# Recognition of CheW by a helical minibinder

The starting design was an 82-residue, four-helix minibinder lying across strands, loops and a helix of CheW, a coupling protein of bacterial chemotaxis.

Target sequence: MTRDHHGYLLFTLQGRRFAVNLLQVAEVDEPPPTWPIPGAAPCYAGAMNFHDTIVAVMDLAAFLGLPSCHDLEKVIVAAPRIASLAFLVERVIRIAPPEQATLGEAPDEPCASALLHLPEGECVLLDVAAIAQRAAETINL

Starting design: MSEREKRVKELEKEVEETFKELVKLYKKKKRSKEDEKELERLGKKFLRLEFEWQGLATEEERAKAAKYGKKPRILKEYEKLQ

Folding the sequences together gives this model.
Amino acid sequence: MTRDHHGYLLFTLQGRRFAVNLLQVAEVDEPPPTWPIPGAAPCYAGAMNFHDTIVAVMDLAAFLGLPSCHDLEKVIVAAPRIASLAFLVERVIRIAPPEQATLGEAPDEPCASALLHLPEGECVLLDVAAIAQRAAETINL
Amino acid sequence: MSEREKRVKELEKEVEETFKELVKLYKKKKRSKEDEKELERLGKKFLRLEFEWQGLATEEERAKAAKYGKKPRILKEYEKLQ
Repeated sequence: MTRDHHGYLLFTLQGRRFAVNLLQVAEVDEPPPTWPIPGAAPCYAGAMNFHDTIVAVMDLAAFLGLPSCHDLEKVIVAAPRIASLAFLVERVIRIAPPEQATLGEAPDEPCASALLHLPEGECVLLDVAAIAQRAAETINL
Repeated sequence: MSEREKRVKELEKEVEETFKELVKLYKKKKRSKEDEKELERLGKKFLRLEFEWQGLATEEERAKAAKYGKKPRILKEYEKLQ
């Protein structure tokens, strides 16, 4: 059985189109209240409960080296098997089914695994596991 | 239990305890200078422990700790966007 039936979650950062594999996502919601993490790097907006774990909430644009977005309307919670992280993003656009997408060569962007070709144009596919690995490597402690 | 498995379980407990201490201290009506230093210590400790746990635990251990088994909630909200 293949694992490519779930598709891609499309969203924006600074008006640019990005995606993550839906298999790497647990939840999309409006940002909940968070507890501050004093002393953490500026990209960490706080911490929140997710089921029986506590996840760090990250301003994803800031983490990727983009200008911070002023209107962070959604949070994308990573699948717990991958990481205890959640990502604040501007907008979530839609879920693209896998048959609508073809994969191109990854652009020179942090954590990018491919360029995703869709009917409405291209977007950068990010790998949630790569984001988690980079976060662990760059933790400011 | 292996040394790795023991450390994974220890880290899970330490993360939870550190977060509870952080919240408790953050909720204090009046915080001293020493309390503010402790908040920063706990915040940094929380992130360090969380990422240490994340790197040491297997995918199965991370999923089990979360007790997460339901479908993504996002599907309800965005089903019409397809």

Binder helices 1 and 2 surrounded the target loop from Trp35 to Ala40, with helix 2 also reaching target Tyr44 and Ile139. Helix 3 rested against target Pro80 and Arg81, while the following loop and helix 4 extended toward target Ala26 and Leu22. All structures and outcomes described here were computed rather than measured.

## 1. K76Q

Variant K76Q was predicted to behave much like the starting design, which was retained. Neither lysine nor glutamine at this helix 4 position made lasting contact with CheW, which probably explains the tolerance. New contacts elsewhere, including a backbone hydrogen bond between binder Ile74 and target Ala26, brought no clear benefit.

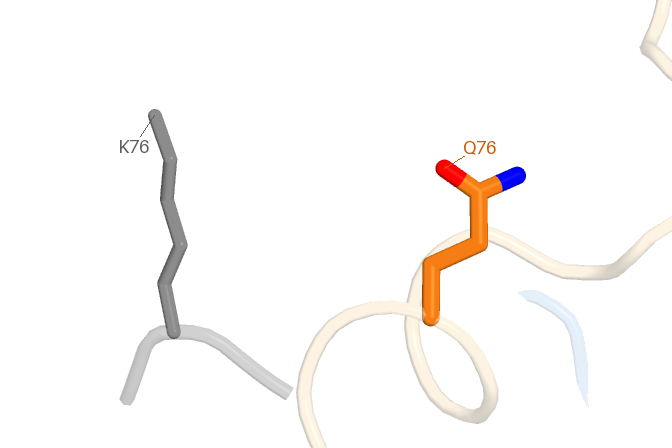
K76Q, with the old binder superposed on the new pose, the old side chain gray and the new one orange; target residues, otherwise blue, are too distant to appear. The close-ups each come from a single predicted structure, whose polar contacts are dashed; the description keeps to bonds found in a majority of the models.

## 2. A66L/P72R

The A66L/P72R pair fell far below the starting design in predicted binding. Binder Ala66 in helix 3 had rested on target Pro80, and binder loop residue Pro72 had grazed target Val25 and Ala26. The variant could not be placed reliably. Crowding by leucine and loss of proline's rigidity were both possible causes.

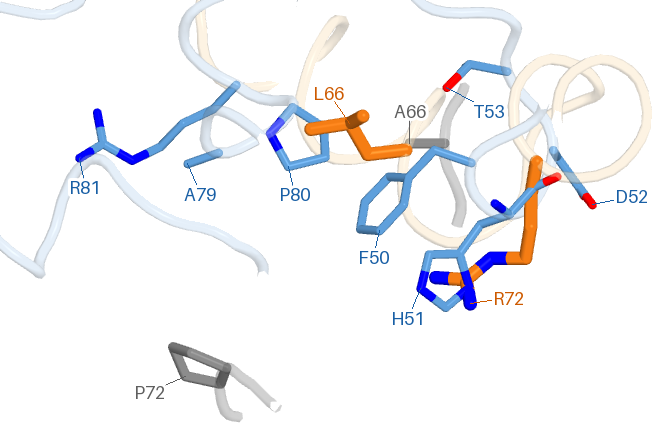
A66L/P72R superposed on the earlier pose, with target residues including Phe50, Thr53 and Pro80.

## 3. F51Y

Compared with the starting design, F51Y was predicted to bind more tightly, and it became the best design so far. Binder Phe51 in helix 2 had nestled among target Tyr44, Leu85, Ala135, Ala136 and Ile139. Tyrosine kept most of this packing and added a hydrogen bond to target Tyr44, suggesting that the pocket suited an aromatic ring with a polar tip. Nearby, binder Gln54 moved its hydrogen bond from the backbone of target Ser84 to that of Ala132.

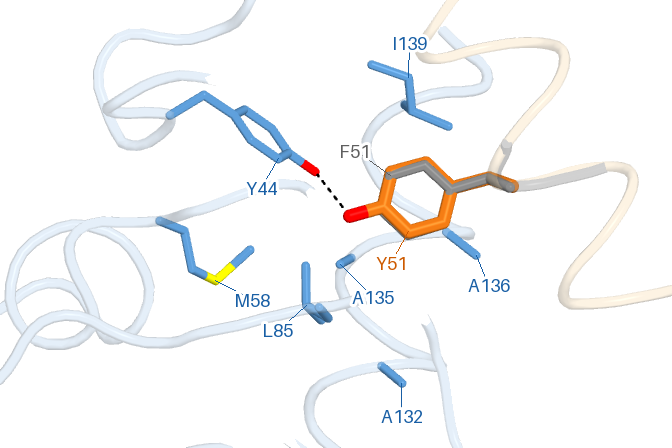
F51Y among target Tyr44, Leu85, Ala135, Ala136 and Ile139.

## 4. L39V/A63W

Following L39V/A63W, the modelled complex was far less stable than that of the best design so far. Valine preserved the contact between helix 2 and target Pro38, whereas tryptophan in helix 3 met target Pro80 instead of Arg81. Binder Leu47 and Tyr51 both lost their packing against target Tyr44. The bulky indole may have shifted the binder, although neither substitution was tested alone.

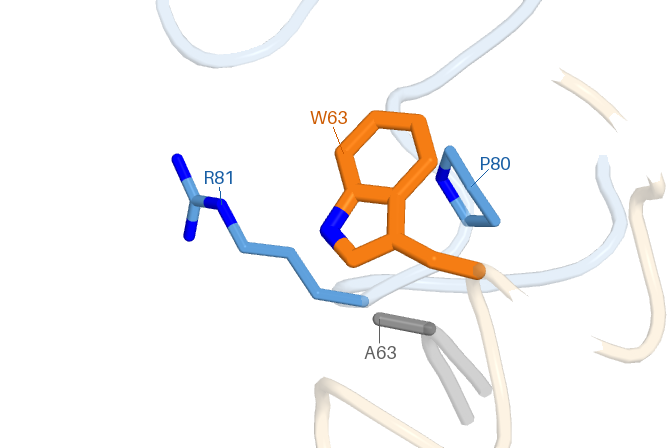
A63W beside target Pro80 and Arg81.

## 5. F19S/K67Y

For F19S/K67Y, the prediction was sharply reduced binding relative to the best design so far. Binder Phe19 in helix 1 had covered target Trp35, Ala47 and Ile54, while binder loop residue Lys67 had touched target Asp52 and hydrogen-bonded through its backbone to Thr53. No dependable arrangement emerged for the variant. Serine probably left the hydrophobic patch uncovered, but the loop substitution may also have contributed.

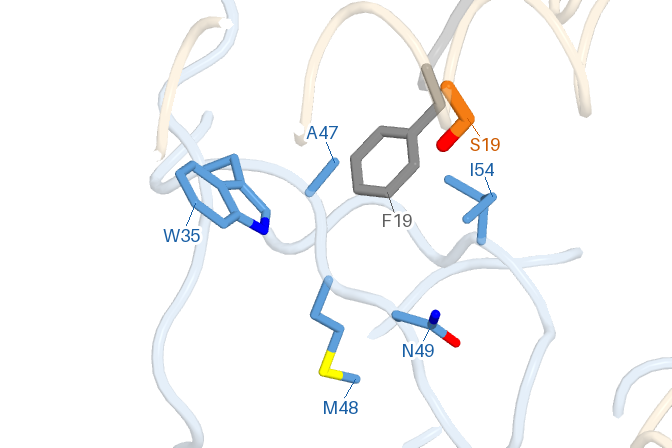
F19S superposed on the earlier pose, near target Trp35, Ala47 and Ile54.

## 6. E50L/A66S

Variant E50L/A66S behaved as an improved binder in the predictions and was carried forward with F51Y. In helix 2, Leu50 only brushed target Ile54, Ala56 and Ser84, much as glutamate had skimmed this surface. Binder Ser66 kept alanine's contact with target Pro80. In the adjoining loop, binder Lys67 and Tyr68 gained hydrogen bonds to the backbones of target His51 and Ala26, respectively, while the bond to target Thr53 disappeared. Either removing a charge near nonpolar groups or reseating the loop could explain the gain.

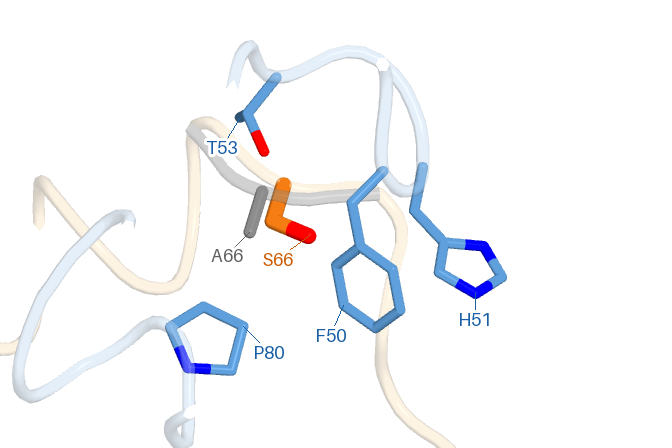
A66S with target Phe50, His51, Thr53 and Pro80.

## 7. S66P

Substitution S66P was predicted to underperform the best design so far. Proline kept the contact with target Pro80 and also reached Phe50 and Thr53. However, binder Glu59 lost its salt bridge to target Arg81, and binder Tyr68 lost its hydrogen bond to target Ala26. Proline's restricted backbone may have distorted the end of helix 3, outweighing the extra packing.

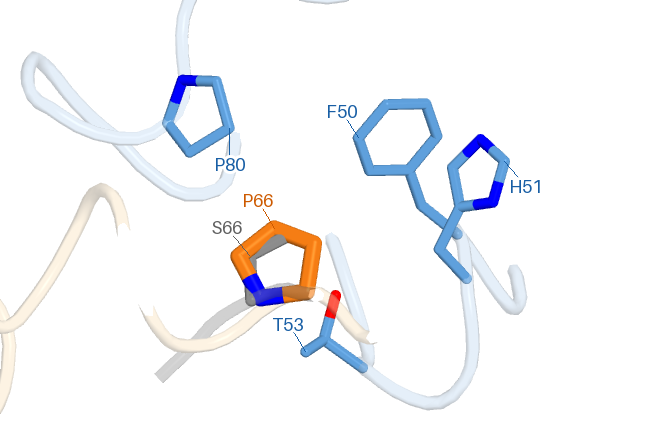
S66P with target Phe50, His51, Thr53 and Pro80.

## 8. R62S/P72A

Against the best design so far, R62S/P72A was expected to bind far more weakly. Binder Arg62 in helix 3 had lain along target Arg81 and Ile82 and hydrogen-bonded to the Arg81 backbone; binder Pro72 had contacted target Val25. The variant's placement was uncertain. Serine was probably too short to replace arginine, and alanine may have loosened the loop.

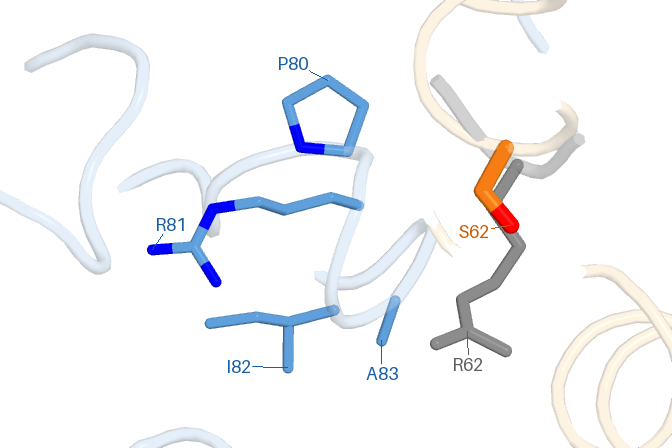
R62S near target Pro80, Arg81, Ile82 and Ala83.

## 9. F46Y/L47F

With F46Y/L47F, the predicted complex was much less stable than that of the best design so far. In helix 2, Phe46 had engaged target Ile37, Ala47 and Ile54, and binder Leu47 had fitted among target Ile37, Ala40, Tyr44 and Ile139. No convincing binding mode remained. This largely nonpolar region may have lacked a partner for the new hydroxyl or room for another ring.

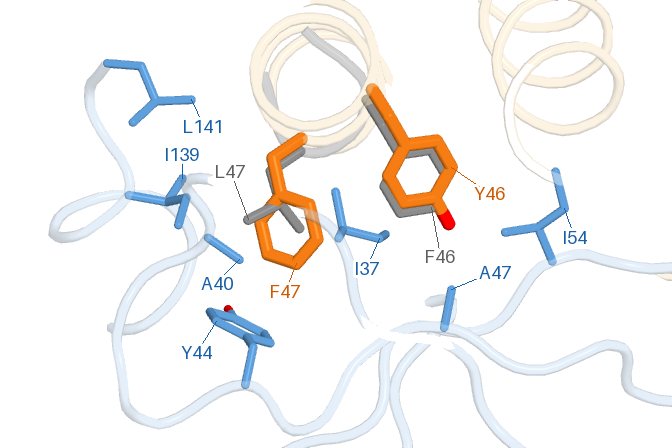
F46Y/L47F among target Ile37, Tyr44, Ala47, Ile54 and Ile139.

## 10. L22R/K44Q

The prediction for L22R/K44Q was a large loss of binding relative to the best design so far. Binder Leu22 in helix 1 and Lys44 in helix 2 had flanked a target loop, touching Pro38 and Gly39, respectively. The variant had no trustworthy orientation. Placing charged arginine at a hydrophobic contact was a plausible cause, though its effect could not be separated from that of K44Q.

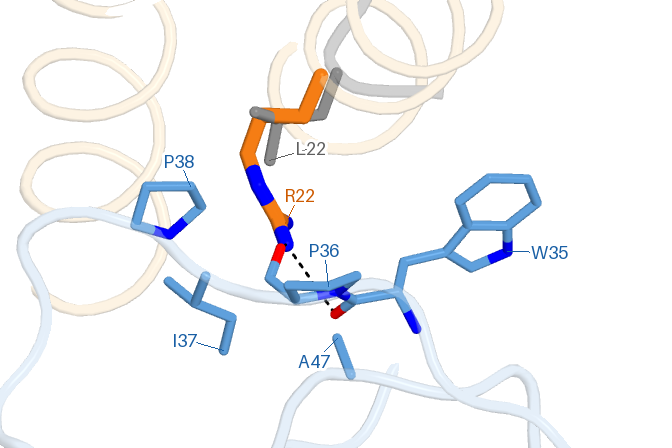
L22R beside target Trp35, Pro36, Ile37 and Pro38.

## 11. L50N/R62Q

Variant L50N/R62Q was modelled as a severely compromised binder beside the best design so far. Binder Leu50 had made only glancing contacts, whereas Arg62 had held target Arg81 and Ile82. Glutamine may have lacked the reach for that role, but without a reliable structure for the pair, asparagine could not be excluded as a cause.

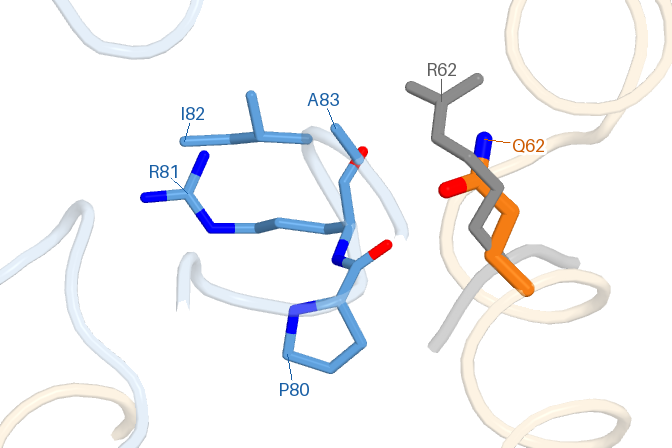
R62Q near target Pro80, Arg81, Ile82 and Ala83.

## 12. K27L/I74F

The K27L/I74F pair trailed the best design so far in predicted binding. Leucine in helix 1 maintained lysine's contact with target Trp35. In helix 4, phenylalanine kept target Leu22 and Val28 as neighbours but exchanged Ile95 for Val25, Ala26 and Glu27. The salt bridge from binder Arg73 to target Glu27 was lost, perhaps displaced by the larger ring.

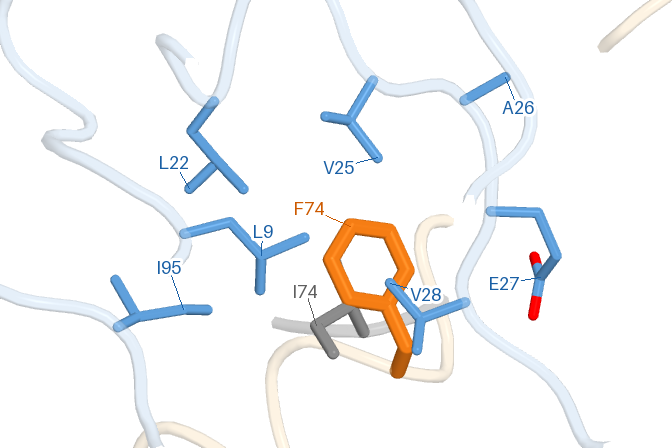
I74F among target Leu22, Val25, Glu27, Val28 and Ile95.

## 13. K67G/R73K

Compared with the best design so far, K67G/R73K was predicted to bind more tightly, and both substitutions were kept. Glycine gave up the backbone hydrogen bond to target His51 and most of the packing there. In helix 4, Lys73 still touched target Glu27, but formed its salt bridge with Asp29 instead and added a backbone hydrogen bond to Ala26.

Binder Ser66 also gained a backbone hydrogen bond with target Asp52, and binder Tyr68 a hydrogen bond to target Glu27. Glycine's flexibility may have let this network settle, although the gain belonged to the pair.

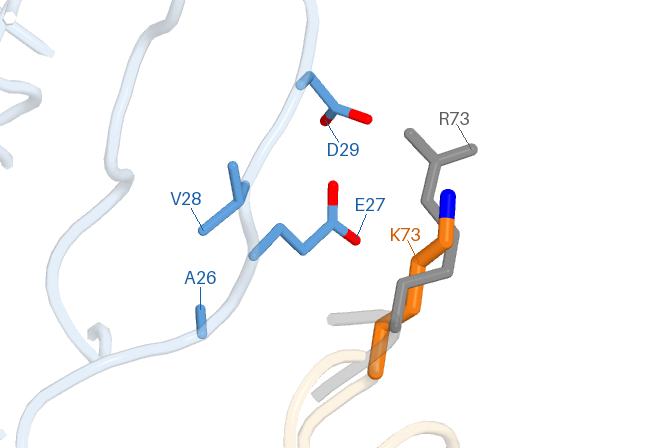
R73K alongside target Ala26, Glu27, Val28 and Asp29.

## 14. L50G

Following L50G, the computed complex was about as stable as that of the best design so far, so leucine stayed. Glycine lost the faint contacts with target Ile54, Ala56 and Ser84, and binder Gln54 shifted from target Ala83 and Ser84 to Ala132. Leucine's packing therefore seemed dispensable, suggesting that the E50L/A66S gain had come from removing glutamate or introducing serine.

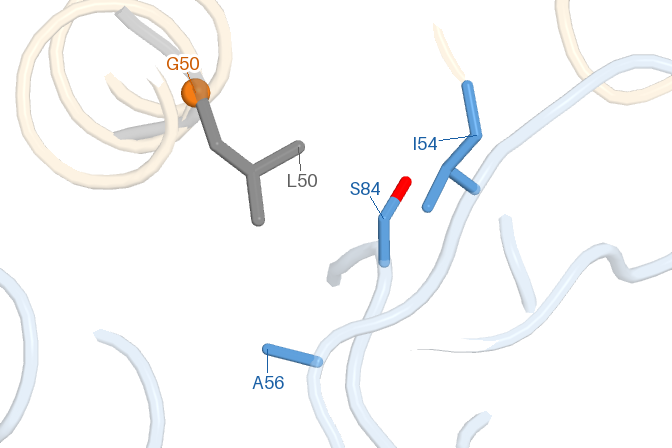
L50G opposite target Ile54, Ala56 and Ser84.

## 15. L50V/A63Q

For L50V/A63Q, the prediction was reduced binding relative to the best design so far. Valine merely grazed target Ser84. Glutamine preserved alanine's contact with target Arg81, but neighbouring binder Arg62 lost its packing against target Ile82. Because position 50 had tolerated glycine, added bulk at 63 was a reasonable suspect, though valine's lower helix propensity could also have mattered.

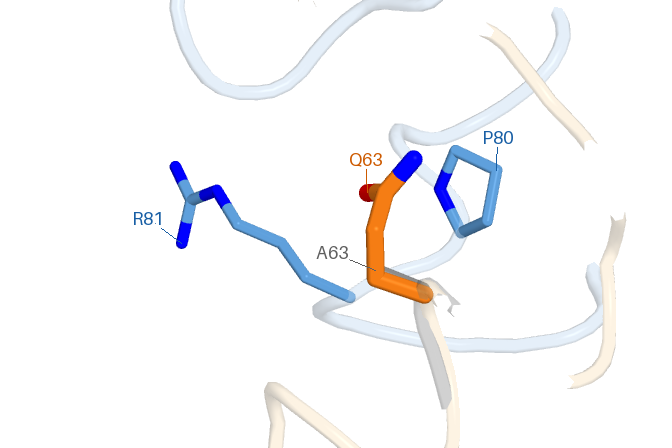
A63Q beside target Pro80 and Arg81.

## 16. R62M/P72L

Variant R62M/P72L was predicted to be a much poorer binder than the best design so far. Methionine still touched target Arg81 but lost the hydrogen bond to its backbone and the contact with Ile82. Leucine only skimmed target Val25 and Ala26, where proline had packed against the latter. Binder Tyr68 lost its bond to target Glu27, and binder Ile74 parted from target Ala26 and Ile95. Both a missing hydrogen-bond donor and a looser loop may have contributed.

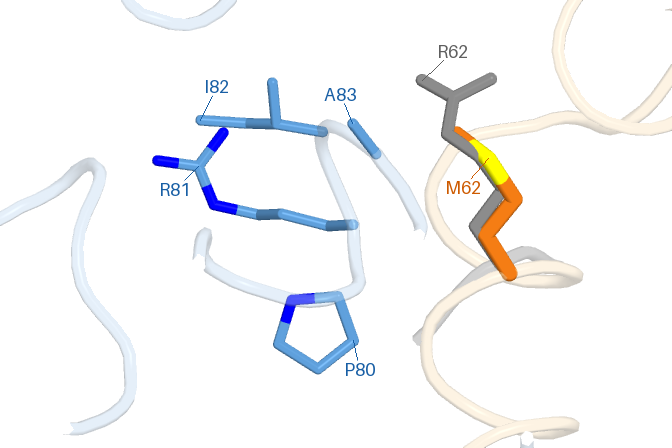
R62M near target Pro80, Arg81, Ile82 and Ala83.

## The final design and the preferences of CheW

The overall best design was variant 13, carrying E50L/F51Y/A66S/K67G/R73K. Its predicted binding was far better than that of the starting design, and its interface was modelled with confidence.

Final design: MSEREKRVKELEKEVEETFKELVKLYKKKKRSKEDEKELERLGKKFLRLLYEWQGLATEEERAKASGYGKKPKILKEYEKLQ

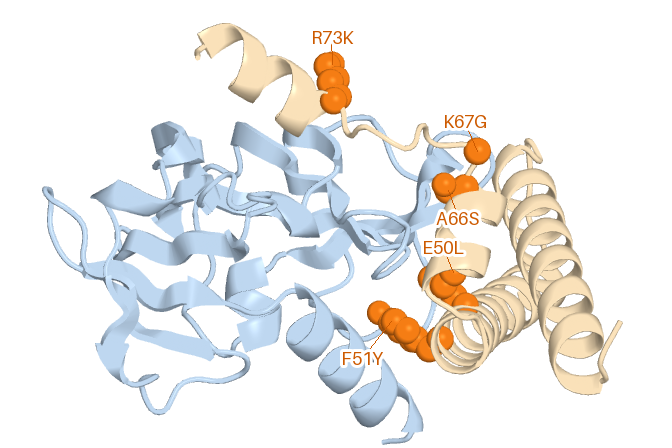
The final complex, with CheW pale blue, the binder pale orange and side chains that differ from the start as orange spheres.

The predictions favored hydrophobic side chains at binder Phe19, Leu22, Phe46 and Leu47, around the target's Trp35 to Ala40 loop. Tyrosine at binder position 51, hydrogen-bonded to target Tyr44, was the only improvement traced to a single substitution. Against target Arg81, the favored arrangement combined binder Glu59 for a salt bridge, Arg62 as a long hydrogen-bond donor and a small Ala63. Farther along, small Ser66 and Gly67, aromatic Tyr68, rigid Pro72, cationic Lys73 and aliphatic Ile74 fitted the binder against the target's Asp52 loop and Ala26 to Asp29 strand.

Binder position 76 tolerated glutamine, and position 50 needed no side chain. The predictions argued against proline at 66 and, on the less specific evidence of paired substitutions, against replacing Arg62 or Pro72, adding bulk at 47, 63, 66 or 74, and introducing polar groups at 19, 22 or 46.